Changing a nanobody's interface with a DUF1488 family protein

The starting design is a nanobody, a single antibody domain, modelled against a DUF1488 family protein from Pigmentiphaga litoralis. Both structures and binding outcomes here are computer predictions, not measurements.

Target: MTNQTAAGNTPVVDGTGVRFTLFHDTRGPVVVEIARSTLRRIFQARSDAPDDLLDAYVNHQARIHQVATVKVPSDGMLLLSDGDFASNPPNPSHS

Starting nanobody: QVQLQESGGGLVQPGGSLRLSCAASGSMIVENDSGWYRQAPGKQRELVAAISFIWKFSYADSVKGRFTISRDNAKNTVYLQMNSLKPEDTAVYYCTAVDWWIVFSYWGQGTQVTVSS

In silico complex, binder last:
Amino acid sequence: MTNQTAAGNTPVVDGTGVRFTLFHDTRGPVVVEIARSTLRRIFQARSDAPDDLLDAYVNHQARIHQVATVKVPSDGMLLLSDGDFASNPPNPSHS
Amino acid sequence: QVQLQESGGGLVQPGGSLRLSCAASGSMIVENDSGWYRQAPGKQRELVAAISFIWKFSYADSVKGRFTISRDNAKNTVYLQMNSLKPEDTAVYYCTAVDWWIVFSYWGQGTQVTVSS
Repeated sequence: MTNQTAAGNTPVVDGTGVRFTLFHDTRGPVVVEIARSTLRRIFQARSDAPDDLLDAYVNHQARIHQVATVKVPSDGMLLLSDGDFASNPPNPSHS
Repeated sequence: QVQLQESGGGLVQPGGSLRLSCAASGSMIVENDSGWYRQAPGKQRELVAAISFIWKFSYADSVKGRFTISRDNAKNTVYLQMNSLKPEDTAVYYCTAVDWWIVFSYWGQGTQVTVSS
């Protein structure tokens, strides 16, 4: 079992949303940002306040990381937005 | 600009120990997440261990209990203590670090670890 728990990540709030590092099992570390609006609309953050955005991220961290893992390229920053969470996650076997 | 320099690799017998070091230029490693990956010949690169700048840790299941990642902020250095080494630990080990501010990841050139009789 991989040891990719919430304890291994350090999320930071900026003006755009919540930024964190994903240590992808094979592709290396990737900087990911989940949009503030997505945390508000999809994950029910109580407000735009940093603590509320962080709470929404932490409370839904497993889902956010799962989607990021499937979507991540080998380069650059990955932005997650509403469309990435609209229904079921993409099938990772046919990326 | 950041450069990562790995050291401490080599040949060791099964059951032995090695300590890998990854020294970074500047002060960026103390504000970044860092990790160790390894790649054996013919295999995909895999995560071995990671440490956040707030001292949170993760390990691959295959090394848990045997390997320990640590950081010395004063020396800008990340370590991987590898105990109870097995032949399947043979690989090139790569240090990596992420700079959040410029959205950039850095990799060392790798250090060879060979576990054999």

Numbering runs sequentially along each chain, without an antibody scheme. The nanobody sits against a target strand and its neighboring loops. Asp33 in its CDR1 loop hydrogen-bonds to target Thr21, CDR2 touches target Thr10 and Phe23, and CDR3 reaches target Arg19, Pro29, Val31 and Met77. Framework residues lie along the target's loop from His24 to Gly28. Every change below is in the nanobody, and each mutant is compared with the parent sequence, the best design so far.

What happens when Asp33Asn in CDR1 joins Phe53Ala and Lys56Thr in CDR2? Predicted affinity is about the same, so the parent sequence stays. Asn33 keeps the hydrogen bond to target Thr21 but packs less against it. Ala53 gives up target Thr10, while Thr56 bonds to the backbone of target Gly8. Gains and losses may cancel.

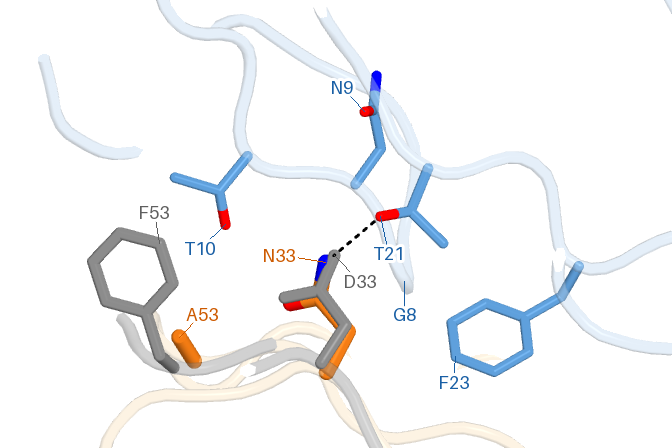
Asp33Asn and Phe53Ala near target Thr10, Thr21 and Phe23, with old side chains gray, new ones orange and target residues blue. The close-ups each come from a single predicted structure, whose polar contacts are dashed; the discussion ignores those that don't recur across predictions.

How does a mutant with Phe53Leu, Ser58His and Thr96Gln fare? It is expected to be a weaker binder. In the parent sequence, Phe53 rests on target Thr10, Ser58 grazes target Asn3, and Thr96 in CDR3 lies against target Pro29. The mutant has no reliable modelled position, so the loss cannot be traced to one change.

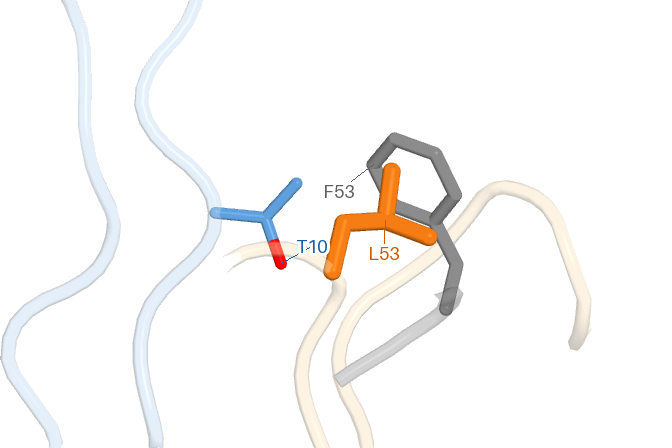
Phe53Leu beside target Thr10, with the mutant overlaid on the earlier pose.

What does Gly35Ile do in CDR1? Predicted affinity decreases sharply. Gly35 lies just within reach of target Phe23, and with isoleucine the model finds no convincing placement. A branched side chain may crowd a spot where glycine takes almost no room.

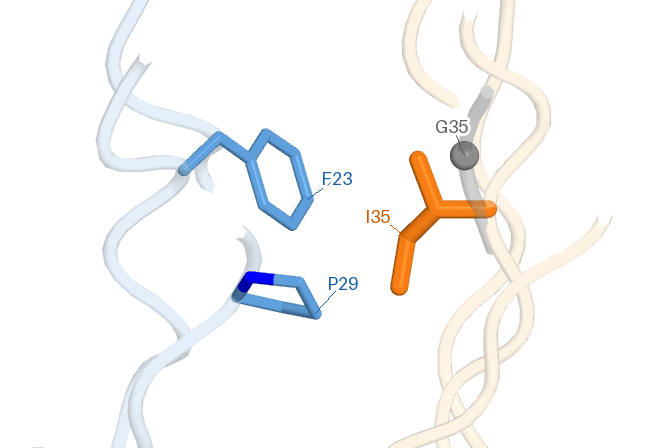
Gly35Ile with target Phe23 and Pro29.

What about Val103Ile in CDR3? The prediction hardly moves, and valine stays. Isoleucine keeps the contacts with target Val31 and Met77 and also reaches Arg19. The extra carbon apparently fits without adding much.

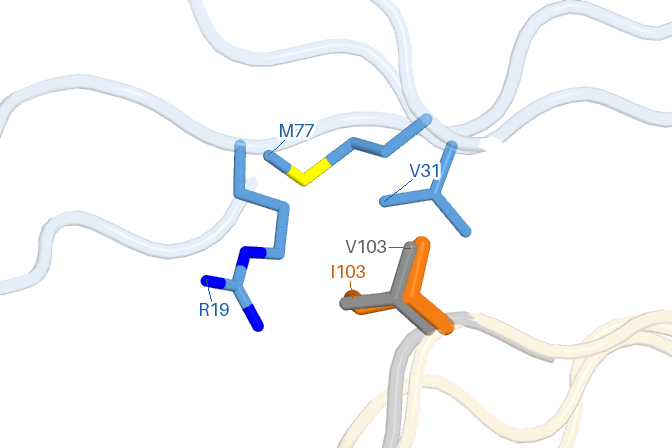
Val103Ile among target Arg19, Val31 and Met77.

What does Lys56Thr do alone? It is expected to enhance affinity greatly, and this mutant becomes the parent sequence. Lys56 only brushed target Ala7, and Thr56 only brushes target Gln61, but the nanobody shifts. Its Glu31 gains a hydrogen bond to target Asn9, and its Asp33 and Arg45 bond to the backbone of target Thr21 and Arg27, while Phe53 leaves target Thr10. Removing the long, charged lysine may allow a better overall fit.

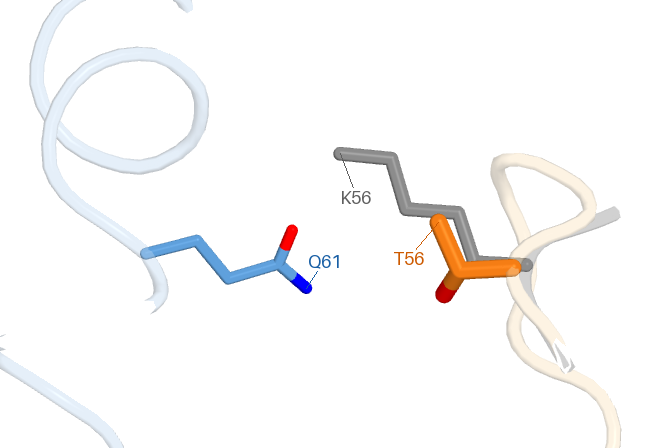
Lys56Thr near target Gln61, with the old binder overlaid on the new pose.

And Thr56Asp at the same position? This mutant comes out behind in the prediction. Aspartate skims the target's loop from Ala6 to Asn9, and the pose moves again. The nanobody's Ser52 gains packing on that loop, but the hydrogen bonds just acquired by Glu31, Asp33 and Arg45 disappear. A charge with no partner may be unhelpful here.

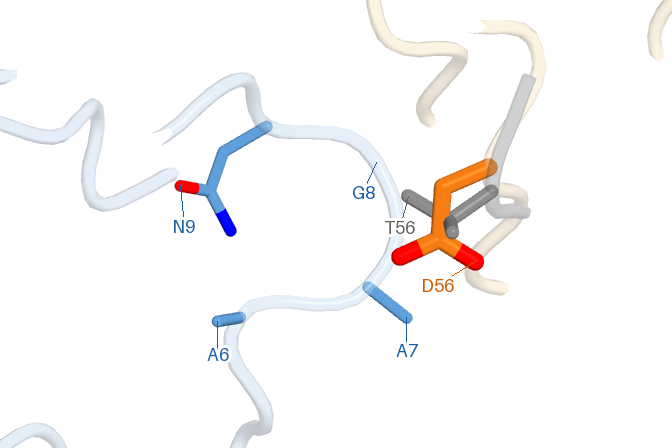
Thr56Asp beside target Ala6 to Asn9, with the old binder overlaid on the new pose.

How do Asn32Tyr and Trp100Ile work together? Predicted affinity increases, and both are carried forward. Position 32 makes no lasting target contact in either form. Ile100 gives up tryptophan's packing on target Pro11, Arg19 and Phe20 and its bond to Thr21, but keeps Val31 and the backbone bond to Arg19, and adds Val12. As the pose shifts, the nanobody's Asp33 engages target Asn9 and Thr10. A smaller hydrophobic residue may let that loop settle closer, though neither change is isolated.

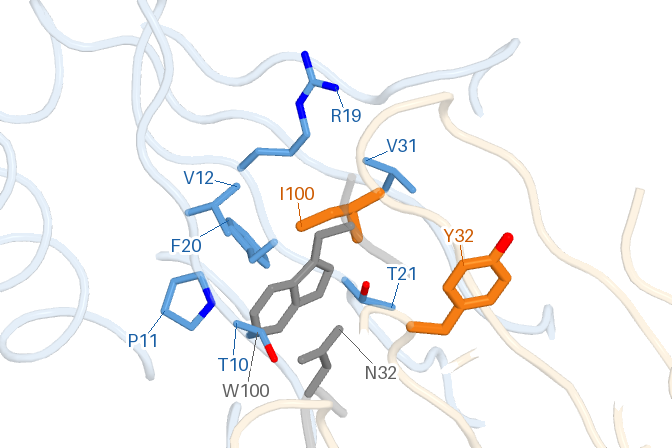
Trp100Ile and Asn32Tyr, with target residues including Val12, Arg19, Thr21 and Val31.

What follows from Thr56Ile, Ile100Asn and Val103Leu? The mutant is expected to be a much weaker binder. In the current parent sequence, Thr56 hydrogen-bonds to the backbone of target Gly8 and Asn9, which isoleucine's side chain cannot do. Asn100 bonds to target Thr21 but loses Val12, while Leu103 keeps valine's partners. The nanobody's Trp101 also loses target Val12 and Arg19, so the damage may be spread across two loops.

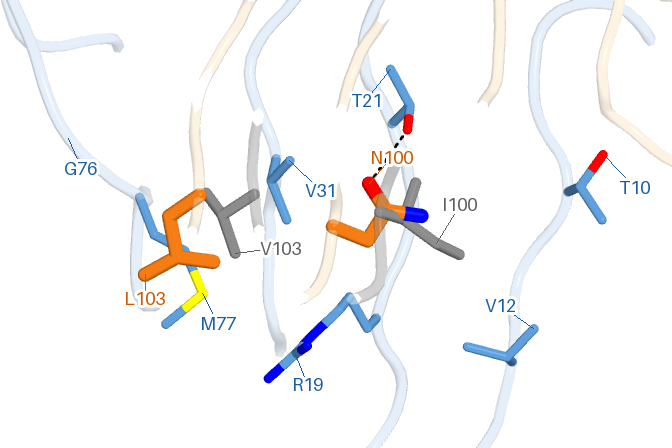
Ile100Asn and Val103Leu, with target residues including Val12, Thr21, Val31 and Met77.

What is the effect of Ser58Lys in CDR2? Predicted affinity is essentially unchanged, and serine remains. Serine rests on target Ala7, whereas the longer lysine hydrogen-bonds to the backbone of target Phe23. This looks like an even trade.

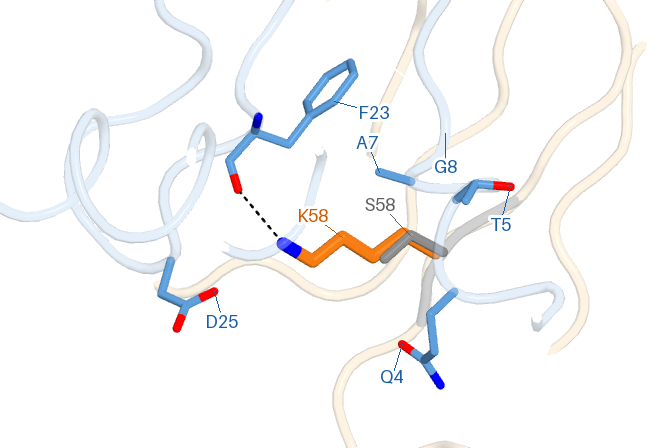
Ser58Lys, with target residues including Ala7, Phe23 and Asp25.

How does CDR2 respond to Ala50Leu, Ser52Thr and Thr56Ser? Together they are expected to reduce affinity. Leu50 adds target Gly8 to its contact with Phe23. However, Thr52 loses the backbone bond to target Gly8 and packing on Thr10, and Ser56 fails to keep threonine's hydrogen bonds. Extra bulk at 50 and 52 may displace the target loop.

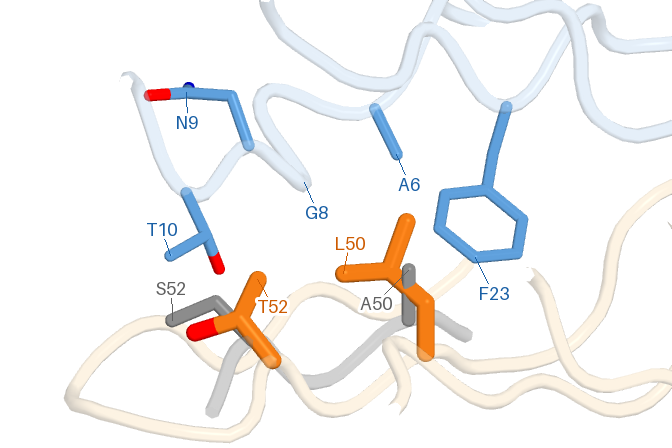
Ser52Thr and Ala50Leu near target Gly8, Asn9, Thr10 and Phe23.

What about combining Asp33Phe, Ile54Val and Ile100Val? The mutant falls far behind in the prediction. Phe33 still lies against target Thr21 and Phe23, but its ring cannot replace aspartate's hydrogen bonds to Thr10 and Thr21. Val54 adds a backbone bond to target Asn9, Val100 loses target Val12, and the shifted pose takes the nanobody's Ser52 off the target loop. The lost polar contacts are a plausible, though unproven, cause.

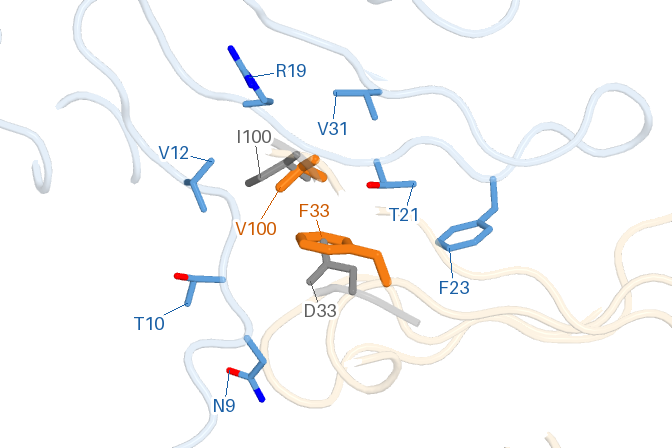
Asp33Phe and Ile100Val, with target residues including Thr10, Val12, Thr21 and Phe23.

What happens with Ala50Val and Ile100Trp? Predicted affinity drops steeply. Val50 touches target Gly8 as well as Phe23, and the restored tryptophan keeps isoleucine's partners while adding packing on target Arg19. Yet the neighboring Trp101 loses target Val12 and Arg19, and Ser52 loses target Thr10. Either larger side chain could be pushing its neighbors out of place.

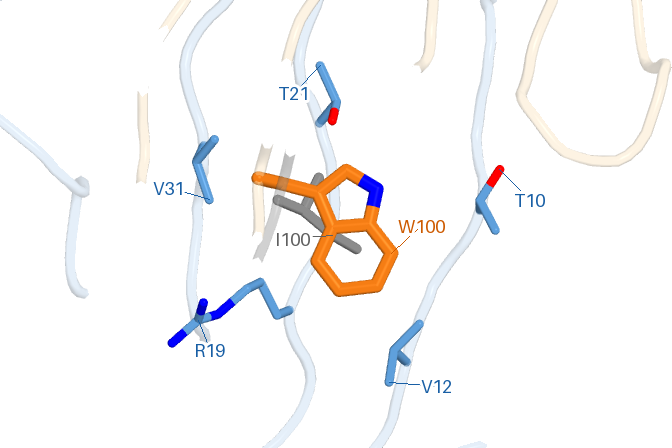
Ile100Trp among target Thr10, Val12, Arg19, Thr21 and Val31.

What do Ser34Glu and Gly35Arg do to CDR1? They are expected to reduce affinity severely. Both original residues are small and only graze target Phe23, and their long, charged replacements leave no dependable pose. Crowding at 35 would agree with the isoleucine result, though Glu34 may contribute.

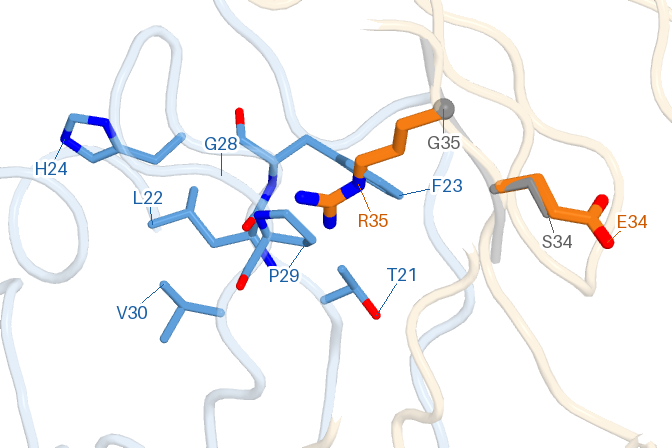
Gly35Arg and Ser34Glu near target Phe23 and Pro29, with the mutant overlaid on the earlier pose.

How does the prediction treat Asp33Ser, Phe53Pro and Val98Ala? This mutant is expected to be a far weaker binder. Ser33 bonds to the backbone of target Gly8 but loses the bonds to Thr10 and Thr21. Pro53, which has no backbone NH, loses the backbone bond to target Thr10. Ala98 keeps target Pro29 but no longer reaches Thr21 or Phe23, probably leaving the center of the interface less well filled.

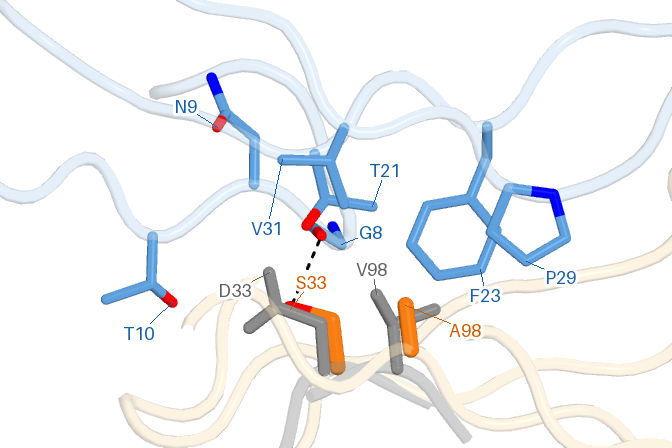
Asp33Ser and Val98Ala, with target residues including Thr10, Thr21, Phe23 and Pro29.

What does Val103Pro do by itself? Predicted affinity decreases. Proline still touches target Val31 and Met77, but elsewhere Asp33 loosens its hold on target Asn9 and Thr10, and Val98 loses target Phe23. Proline's constrained backbone may reshape CDR3 enough to disturb other contacts.

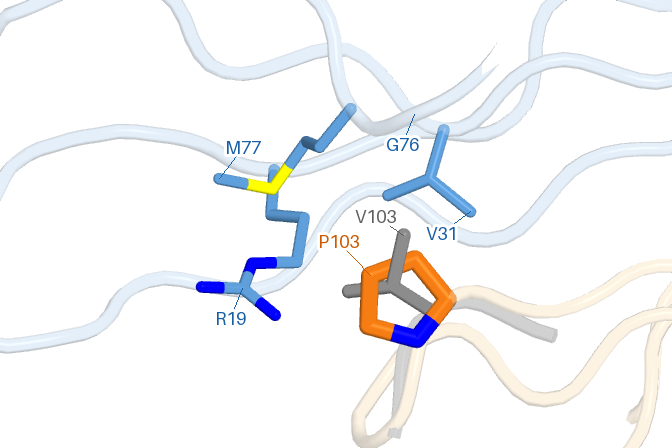
Val103Pro among target Arg19, Val31, Gly76 and Met77.

What comes of Gly35Asn, Phe53Leu and Ser105Glu? The mutant comes out well behind in the prediction, with no trustworthy placement. In the parent sequence, Phe53 holds target Thr10, while Gly35 and Ser105 lightly touch target Phe23 and Pro29, respectively. Position 35 is again suspect, but Phe53Leu also appeared in an earlier mutant that could not be placed.

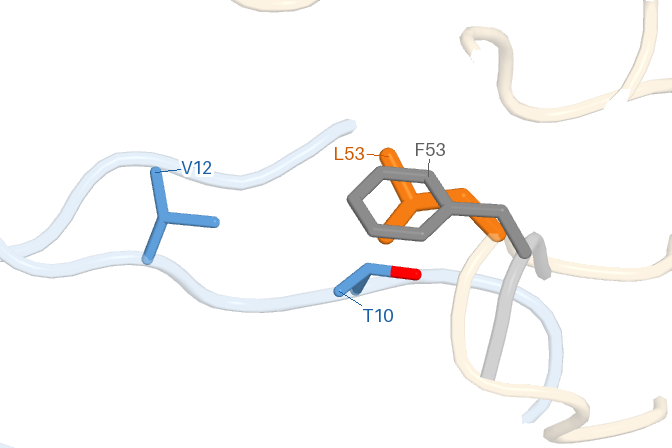
Phe53Leu near target Thr10 and Val12, with the mutant overlaid on the earlier pose.

How do Thr56Gly, Ser58Lys and Trp101Arg act together? They are expected to enhance affinity, and all three enter the parent sequence. Gly56 gives up threonine's hydrogen bonds, and the pose shifts. Lys58 bonds to the backbone of target Phe23 and now forms a salt bridge with Asp25. Arg101 trades target Val12 for Gly8 and Asn9 while keeping its backbone bond to Arg19. The nanobody's Ile54 settles on target Pro11 and Phe20, although Asp33 releases target Thr10. Ser58Lys alone made little difference, so the gain appears to need at least one of the other changes.

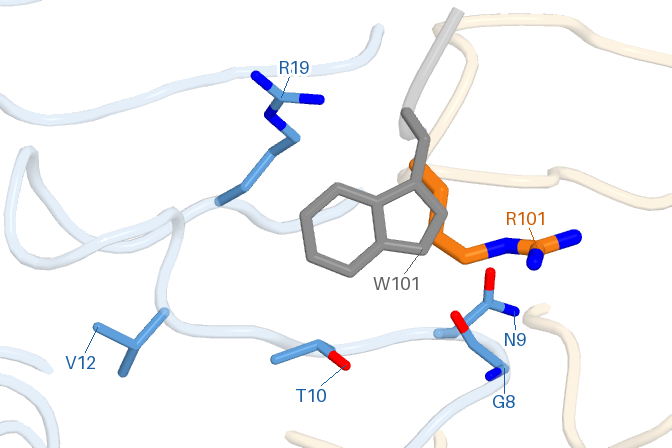
Trp101Arg among target Gly8, Asn9, Thr10, Val12 and Arg19.

What about Ser34Arg with Ile54Pro? The pair is expected to reduce affinity. Arg34, like serine, scarcely meets target Phe23. Ile54 had nestled against target Pro11, Phe20 and Tyr57, whereas proline only skims target Val58. The adjacent Trp55 also loses target Thr21, Phe23 and His65, suggesting that proline disrupts this stretch of CDR2, although its effect is not isolated.

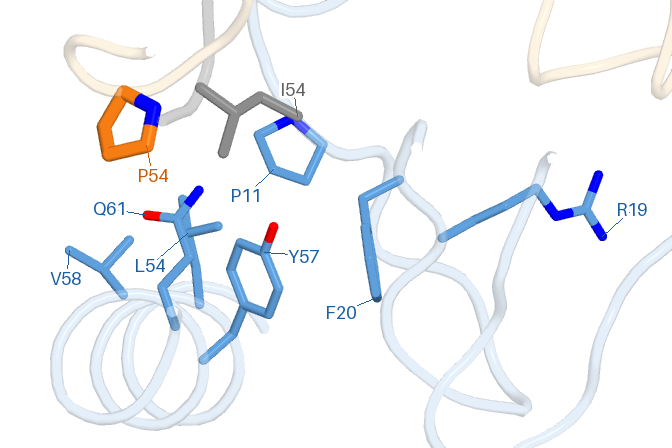
Ile54Pro, with target residues including Pro11, Phe20, Tyr57 and Val58.

How does Val103Phe compare? It is expected to be a weaker binder. Phenylalanine retains target Val31 and Met77 and adds Arg19, as isoleucine did without penalty. The contacts do not explain the decline, though the ring may be too bulky.

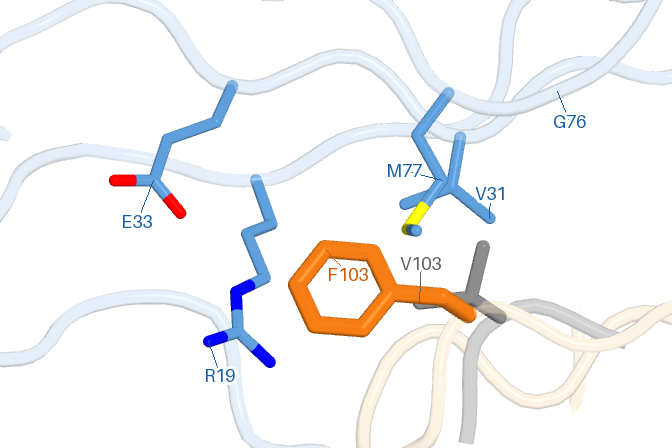
Val103Phe, with target residues including Arg19, Val31 and Met77.

The best design overall carries Asn32Tyr, Lys56Gly, Ser58Lys, Trp100Ile and Trp101Arg. Its interface is modelled with confidence, and its predicted affinity is far above that of the start.

Final nanobody: QVQLQESGGGLVQPGGSLRLSCAASGSMIVEYDSGWYRQAPGKQRELVAAISFIWGFKYADSVKGRFTISRDNAKNTVYLQMNSLKPEDTAVYYCTAVDIRIVFSYWGQGTQVTVSS

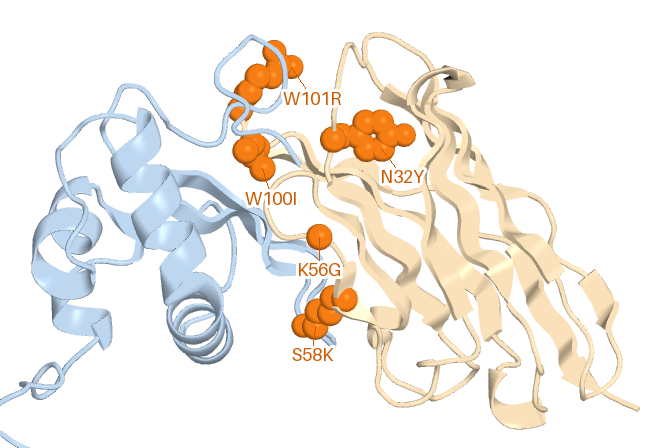
The final complex, with the target pale blue, the binder pale orange and side chains that differ from the start as orange spheres.

For this target, the predictions favor close packing around its Phe23 and Pro29, supplied by the nanobody's Tyr37, Leu47, Ala50, Thr96, Val98 and Trp107, with a polar side chain such as Asp33 bonding to target Thr21. They favor mid-sized aliphatic residues at nanobody positions 100 and 103, against target Val31, and at 54, against target Pro11, Phe20 and Tyr57, with aromatic Trp55 alongside. In the best pose, Lys58 pairs with target Asp25 and Arg101 holds the target's Gly8 and Asn9, though their support comes only from a combined mutant.

The predictions also favor glycine at nanobody position 35 and a small, uncharged residue at 56, where threonine or glycine appears in each improved design. They weigh against lysine or aspartate at 56 and proline or phenylalanine at 103, and less certainly against enlarging Ala50, shrinking Val98 or putting proline at 53 or 54. An added contact is of little predicted value if the rest of the interface loses its fit.